The target was a bacterial four helix bundle protein. Its site was a helical surface with exposed nonpolar side chains among charged and polar ones, and the binder was a nanobody, numbered here sequentially along its chain.

Target sequence: MKEQKFRKLDVWNKAMDFVEEVYEVTNKFPPKEMYGLTSQLRRSAISIAMNIAEGSGSGSDAEFNRFLNISLRSSYEVMCGIELARRLEYCNESQVDNLLKKCDELSAMISGLKKKLKADS

Starting nanobody: QLQLVESGGGLVQAGGSLRLSCTASGRTAMVGWFRQGPGKEREFVALIIVKFDYPYYADSVKGRFTISRDNAKNTLYLQMNSLKSEDTAVYYCAASREYIANLLGMDYWGKGTRVTVSS

The two are predicted to dock like this:
């Protein structure tokens, strides 16, 4: 079943792990960012995972693909927010490189899943 | 064995408001509201990712419904405003002790509470 497949998929687990990392990093951001960059990064990171989850329950591969597009766009929003965090000196280069690498990996996995769904339909 | 007890359903006129409650007997990682309207399949409404205290909504209720959680009471709330006849359904509280990708695959479900929106 698609539900069992995505419950155990690497992309789901990696997306949730990534959300935890974003929360850990943004915990150290200045309090003035609580409703700014911190909030946007957290929202965008959760959007990656939650659109995979909502799409997996949608009932069709076409609908799942549409949710996966939202996940991809959210990953780009996270990358932009991480780059801004670097420029504002909220993150050091090692933290930035780690987060960008993981976000790139997620984006690639989501793209691969979209291609698989298109090929199987 | 996690138990979920819903309350707060009832009859309300279109445009009105209603607040649902769900008390959980134990720890949850994800907890939320689902609904099943007459002749329809069960659908996702809203949930909270407990560790992050983060609400997530279906598009159909965004801006009208607000989900919240009282950590001390282990109670989940759904504030429903600007109710429409299409919101008529049995509302279920559901939860999982772990994160799950398929939201309809929640491990634990309440018995449901009926909401009827009249014109």
């Amino acid at each position: 079943m698609k539900e069992q497949k995505f419950r155990k998929l690497d992309v789901w687990n990696k997306a949730m792990d990534f959300v935890e990392e974003v929360y850990e990093v943004t915990n150290k951001f200045p309090p003035k960012e609580m409703y700014g960059l911190t909030s946007q990064l957290r929202r965008s990171a959760i959007s990656i995972a939650m659109n995979i989850a909502e799409g997996s329950g949608s009932g069709s591969d076409a609908e799942f693909n549409r949710f996966l597009n939202i996940s991809l766009r959210s990953s780009y929003e996270v990358m932009c927010g991480i780059e801004l965090a670097r420029r504002l000196e909220y993150c050091n280069e090692s933290q930035v490189d780690n987060l960008l690498k993981k976000c790139d990996e997620l984006s690639a996995m989501i793209s691969g899943l979209k291609k698989k769904l298109k090929a199987d339909s | 064995q996690l138990q979920l007890v819903e309350s707060g359903g009832g009859l309300v006129q279109a445009g009105g408001s209603l607040r649902l409650s769900c008390t959980a007997s134990g720890r949850t990682a994800m907890v939320g509201w689902f609904r099943q309207g007459p002749g329809k399949e069960r659908e996702f409404v809203a949930l909270i990712i407990v560790k992050f205290d983060y609400p997530y909504y279906a598009d159909s209720v965004k801006g009208r419904f607000t989900i919240s959680r009282d950590n001390a009471k282990n109670t989940l709330y759904l504030q429903m405003n600007s109710l429409k006849s299409e919101d008529t359904a049995v509302y279920y509280c559901a939860a999982s002790r772990e994160y799950i990708a398929n939201l309809l695959g929640m491990d634990y479900w309440g018995k449901g509470t009926r909401v009827t929106v009249s014109s």

At the start, the nanobody's L47, I49, Y56 and L103 gathered around the target's M50, while its K51 formed a salt bridge with the target's E20. All structures and binding outcomes here were predicted, not measured. Each mutant was made from the incumbent, the best design up to that point.

The first mutant combined Y56V and Y99E. Y56 had touched the target's M50 and hydrogen-bonded to its E54, while Y99 lay against the target's W12 and M16. Computed against the incumbent, the pair was strongly negative for binding. No reliable pose emerged, and either lost ring could have been responsible.

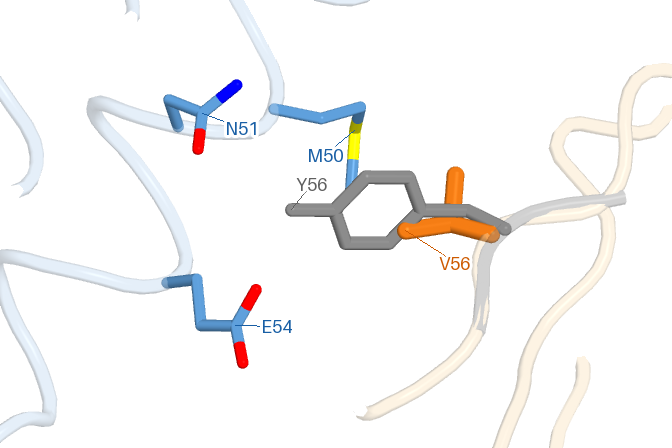
Y56V laid onto the earlier pose, with the old side chain gray, the new one orange and target M50, N51 and E54 blue. These views use one predicted model apiece and draw its polar contacts as dashes; the text follows the consensus of the predictions, so the two can differ.

F52I and Y56F changed a ring resting on the target's V19, E20 and Y23, and the tyrosine bonded to its E54. This mutant was predicted to bind far less strongly. It could not be placed confidently, perhaps for want of the ring at 52 or the hydroxyl at 56.

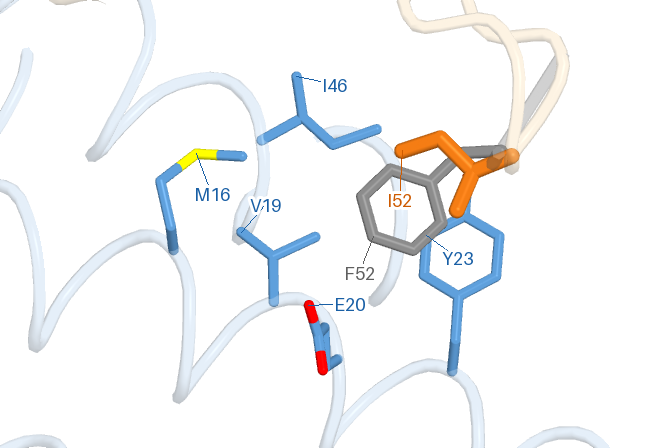
F52I on the earlier pose, with target M16, V19, E20, Y23 and I46.

S96L enlarged a serine that only grazed the target's R7. Under this replacement, interaction was predicted to be strongly disfavoured. The pose was uncertain; leucine may have crowded the binder's own loop.

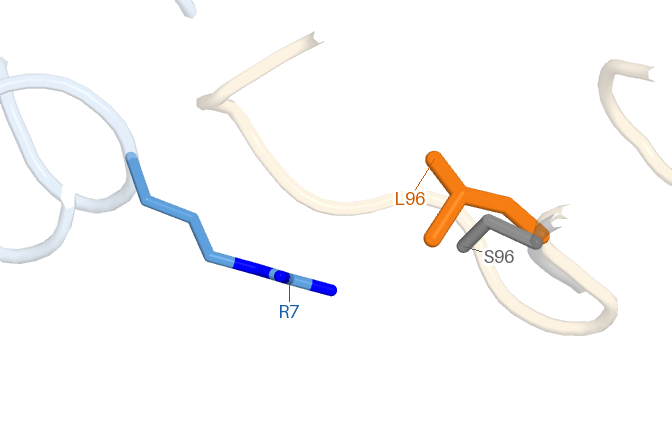
S96L on the earlier pose, with target R7.

F52V shrank the side chain lying across the target's V19, E20 and Y23. The computed effect on binding was negative. Valine kept only Y23, and the binder's Y56 stopped packing against the target's E54. New contacts elsewhere apparently could not make up for the ring's reach.

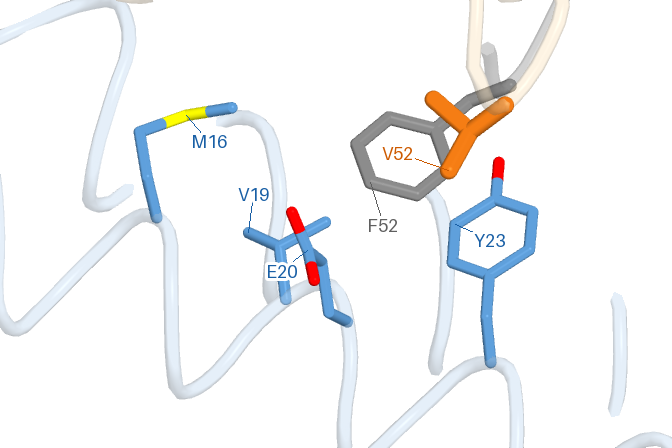
F52V with target M16, V19, E20 and Y23.

Y99L and D107E altered the tyrosine on the target's W12 and M16, and an aspartate paired with its R7. This mutant was predicted to bind more strongly, and became the incumbent. Leucine only brushed the tyrosine's partners, glutamate held no steady contact, and the binder's A101 lost a backbone hydrogen bond to the target's S56. These losses did not explain the gain.

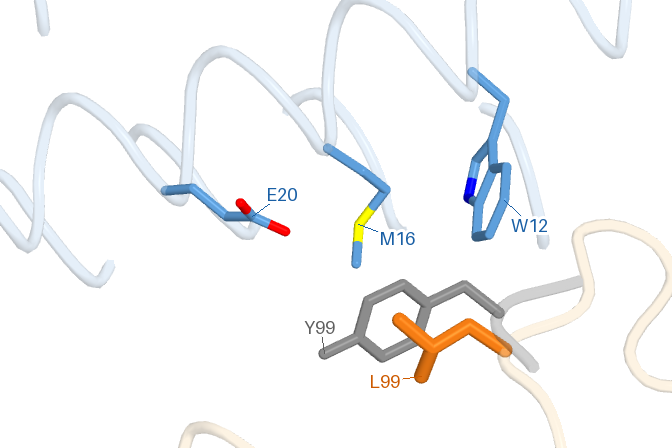
Y99L with target W12, M16 and E20.

A101W put a large ring where alanine had touched the target's W12. Interaction was predicted to be disfavoured. Tryptophan reached the target's K5, L9, W12 and S56, but its bulk may have strained the fit.

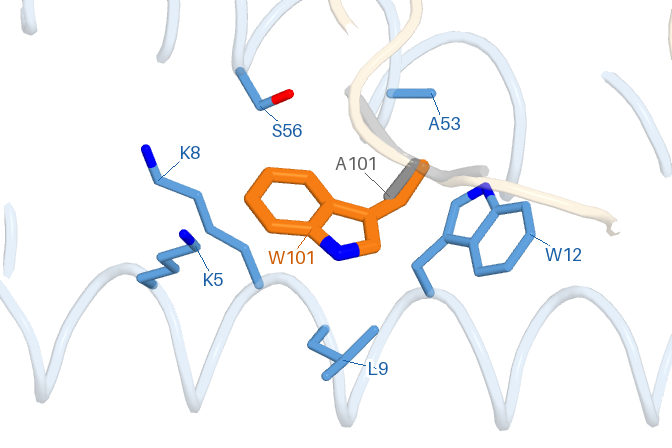
A101W with target K5, K8, L9, W12, A53 and S56.

F52N and L103Q made two nonpolar residues polar, the first on the target's V19, E20 and Y23, the second on its M50, A53 and E54. Computed against the incumbent, they were strongly negative for binding. No dependable pose remained, plausibly because burying amides without hydrogen-bond partners is costly.

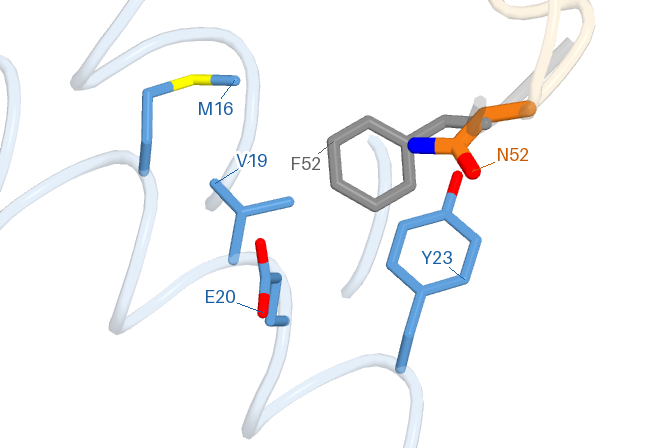
F52N on the earlier pose, with target M16, V19, E20 and Y23.

L104N replaced a leucine that scarcely reached the target's G57. The mutant was expected to bind more strongly, and was carried forward. Asparagine lay against G57 and hydrogen-bonded to its backbone. The binder's L103 gained a backbone-to-backbone bond with the target's A53, and binder M30 and N102 met target M50 and S56 respectively, though F52 left target E20. An amide likely suited the backbone that glycine leaves accessible.

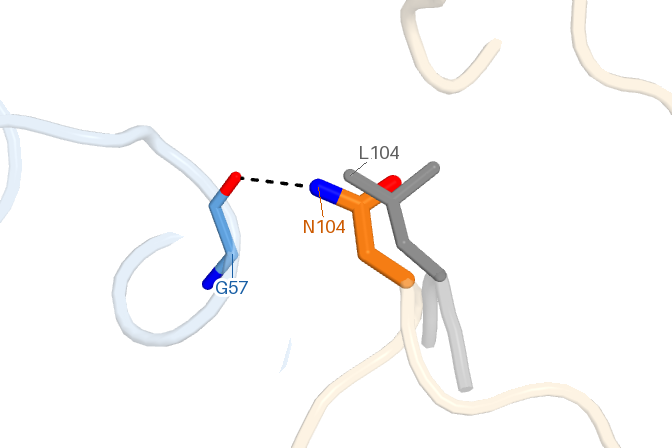
L104N with target G57.

Y54F and N102I removed polar groups from residues touching the target's R43 and I46, and its S56, respectively. Under this pair, interaction was expected to be strongly disfavoured. Both kept their partners and the binder's F52 gained contacts, but its L103 lost the backbone bond and N104 no longer packed against target G57. A shifted loop was one possible cause.

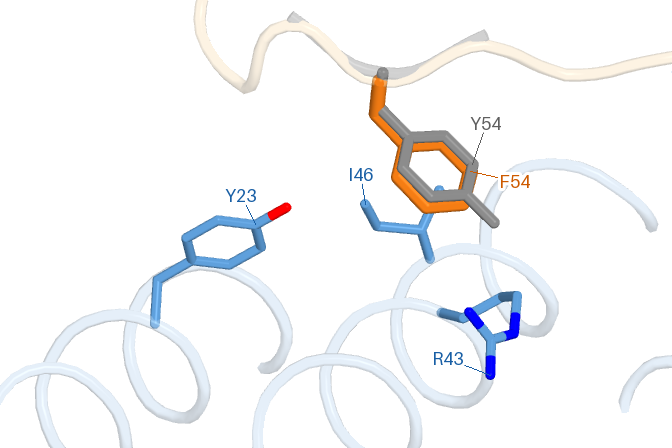
Y54F with target Y23, R43 and I46.

I100M lengthened a residue in light contact with the target's W12 and A53. The computed outcome was negative for binding. Methionine touched them just as lightly, so local contacts offered no explanation. Elsewhere, binder F52 regained target E20, while binder D59 lost a salt bridge to target R66.

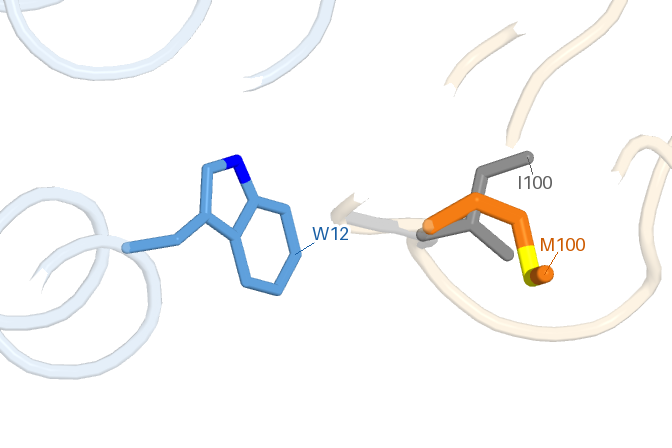
I100M with target W12.

L47Q put an amide where leucine had rested on the target's M50. This mutant was predicted to bind far less strongly. It had no trustworthy pose, suggesting that the methionine needed a nonpolar neighbour.

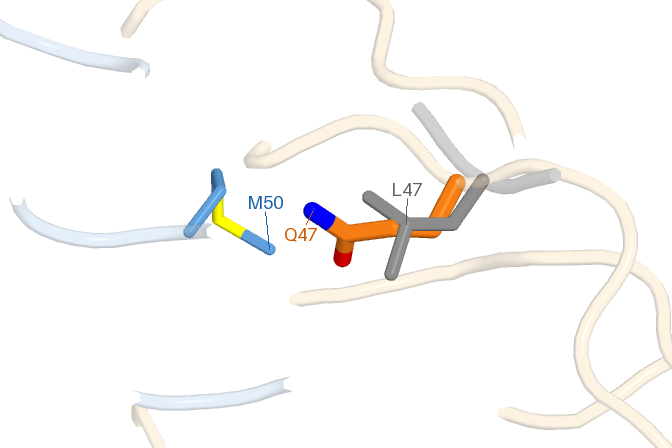
L47Q with target M50.

Y54A and I100V trimmed the tyrosine on the target's R43 and I46, and the isoleucine grazing its W12 and A53. Interaction was predicted to be favoured, and this mutant became the incumbent. Alanine kept I46, valine remained peripheral, and binder I49 and F52 gained target I46 and E20 respectively. Less bulk may have let those neighbours settle closer, though neither replacement was tested alone.

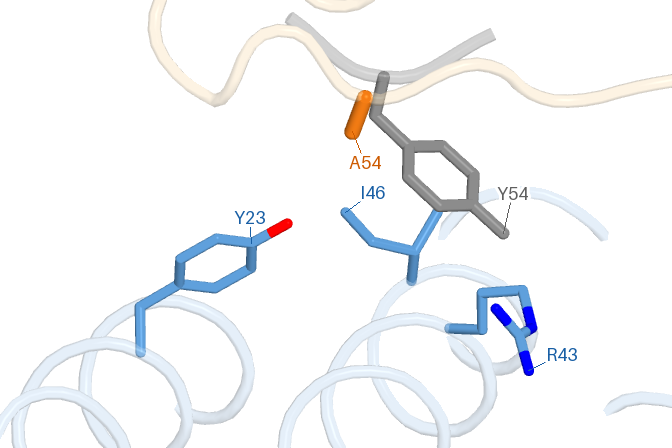
Y54A with target Y23, R43 and I46.

M30G removed a side chain that leaned on the target's M50. Computed against the incumbent, it was strongly negative for binding. No clear pose survived, perhaps because glycine both gave up packing and loosened the loop.

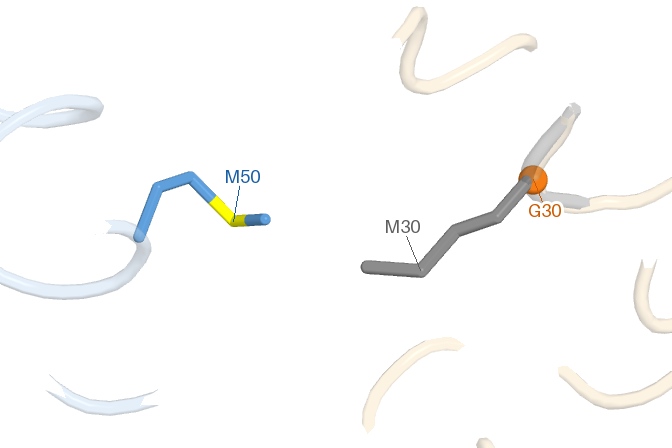
M30G on the earlier pose, with target M50.

Y56D replaced a tyrosine that by now covered the target's M50, N51 and E54, hydrogen-bonding to the latter two. The mutant was expected to bind far less strongly. Its placement was unresolved; a short, negative side chain would likely have uncovered M50 and repelled E54.

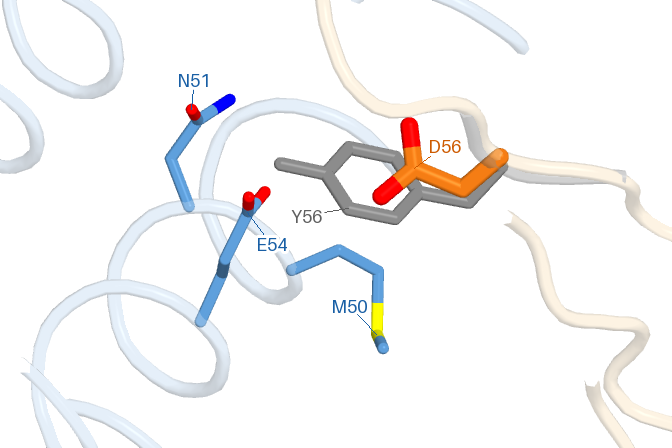
Y56D on the earlier pose, with target M50, N51 and E54.

L103F and N104P changed the leucine on the target's M50, A53 and E54, and the asparagine bonded to its G57. Under these replacements, modelled interaction was strongly disfavoured. Phenylalanine kept the packing but lost the backbone bond to A53, and proline made no lasting contact. The binder's M30, I49 and N102 also lost interactions. Either the larger ring or proline's rigid backbone could have distorted the loop.

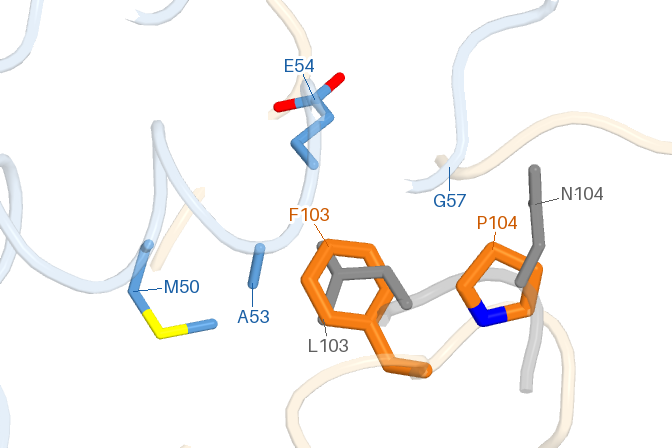
L103F and N104P with target M50, A53, E54 and G57.

L47V and L103N altered two leucines on the target's M50, the second also touching its A53 and E54. The computed effect was strongly negative for binding. No convincing pose was found, consistent with too little nonpolar cover around M50.

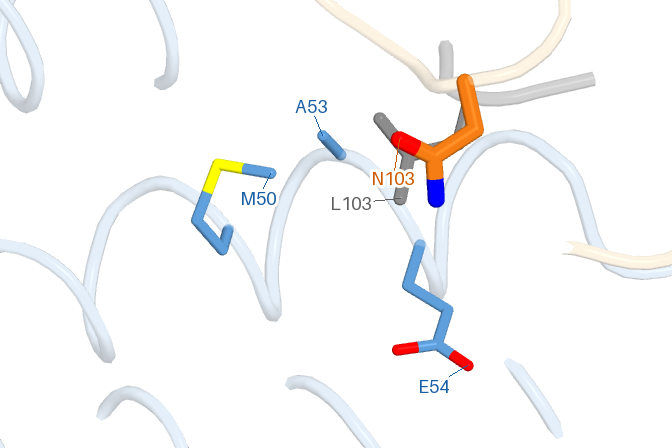
L103N with target M50, A53 and E54.

I49V and K51R changed the isoleucine spanning the target's I46 and M50, and the lysine paired with its E20. This mutant was predicted to bind less strongly. Arginine preserved the salt bridge and added packing, but valine lost I46 and the binder's L103 lost M50. Thinner nonpolar contact was a plausible cause.

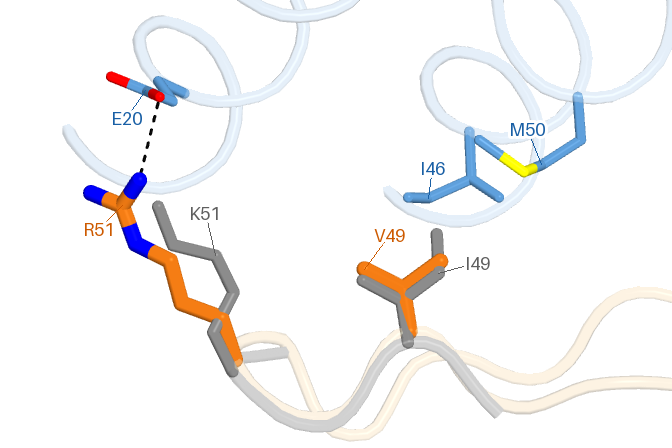
I49V and K51R with target E20, I46 and M50.

F52I and N102Q replaced the ring on the target's V19, E20 and Y23, and the asparagine bonded to its S56 backbone. Interaction was predicted to be strongly disfavoured. Glutamine retained that bond, whereas isoleucine kept only Y23. Binder I49 traded target I46 for M16, and binder A101 regained its bond to S56. The resemblance to F52V pointed to the missing ring, without excluding a cost from glutamine.

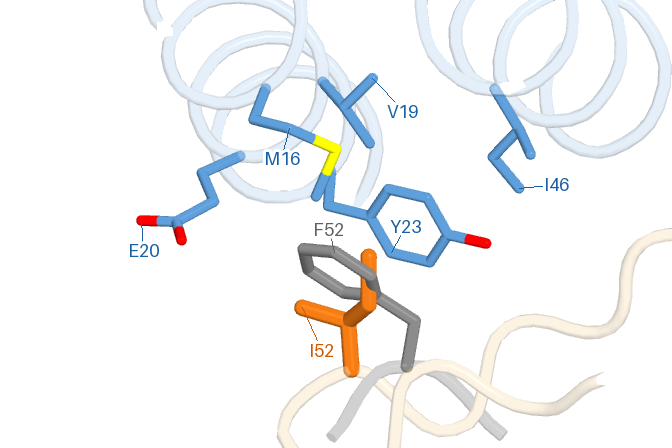
F52I with target M16, V19, E20, Y23 and I46.

The best design therefore carried Y54A, Y99L, I100V, L104N and D107E. It was predicted to bind far better than the start, with a confidently modelled interface.

Final nanobody: QLQLVESGGGLVQAGGSLRLSCTASGRTAMVGWFRQGPGKEREFVALIIVKFDAPYYADSVKGRFTISRDNAKNTLYLQMNSLKSEDTAVYYCAASRELVANLNGMEYWGKGTRVTVSS

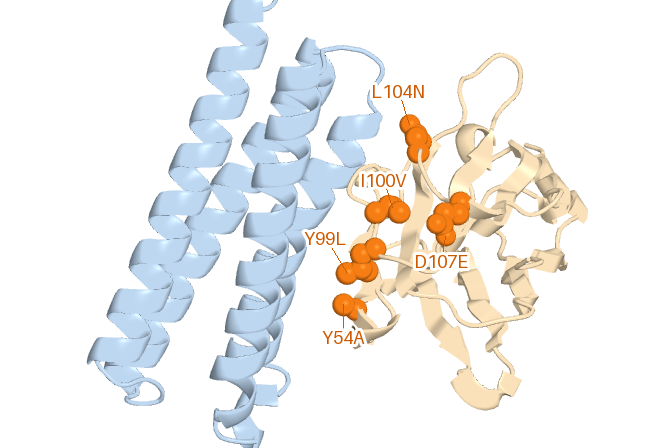
The final complex, with the target pale blue, the binder pale orange and side chains that differ from the start as orange spheres.

Overall, the predictions favoured nonpolar cover around the target's M50, supplied by the binder's M30, L47, I49 and L103, together with a tyrosine at 56 that also hydrogen-bonded to the target's N51 and E54. They favoured phenylalanine at binder position 52, across the target's V19, E20 and Y23, beside a positive residue at 51 paired with E20. Amides at binder positions 102 and 104 suited the target's backbone at S56 and G57, and smaller side chains served at binder positions 54, 99, 100 and 101. The changes to avoid were polar or shortened side chains around the target's M50, loss of the binder's ring at 52, added bulk at 96 or 101, and replacements that disturbed the backbone bond between binder L103 and target A53.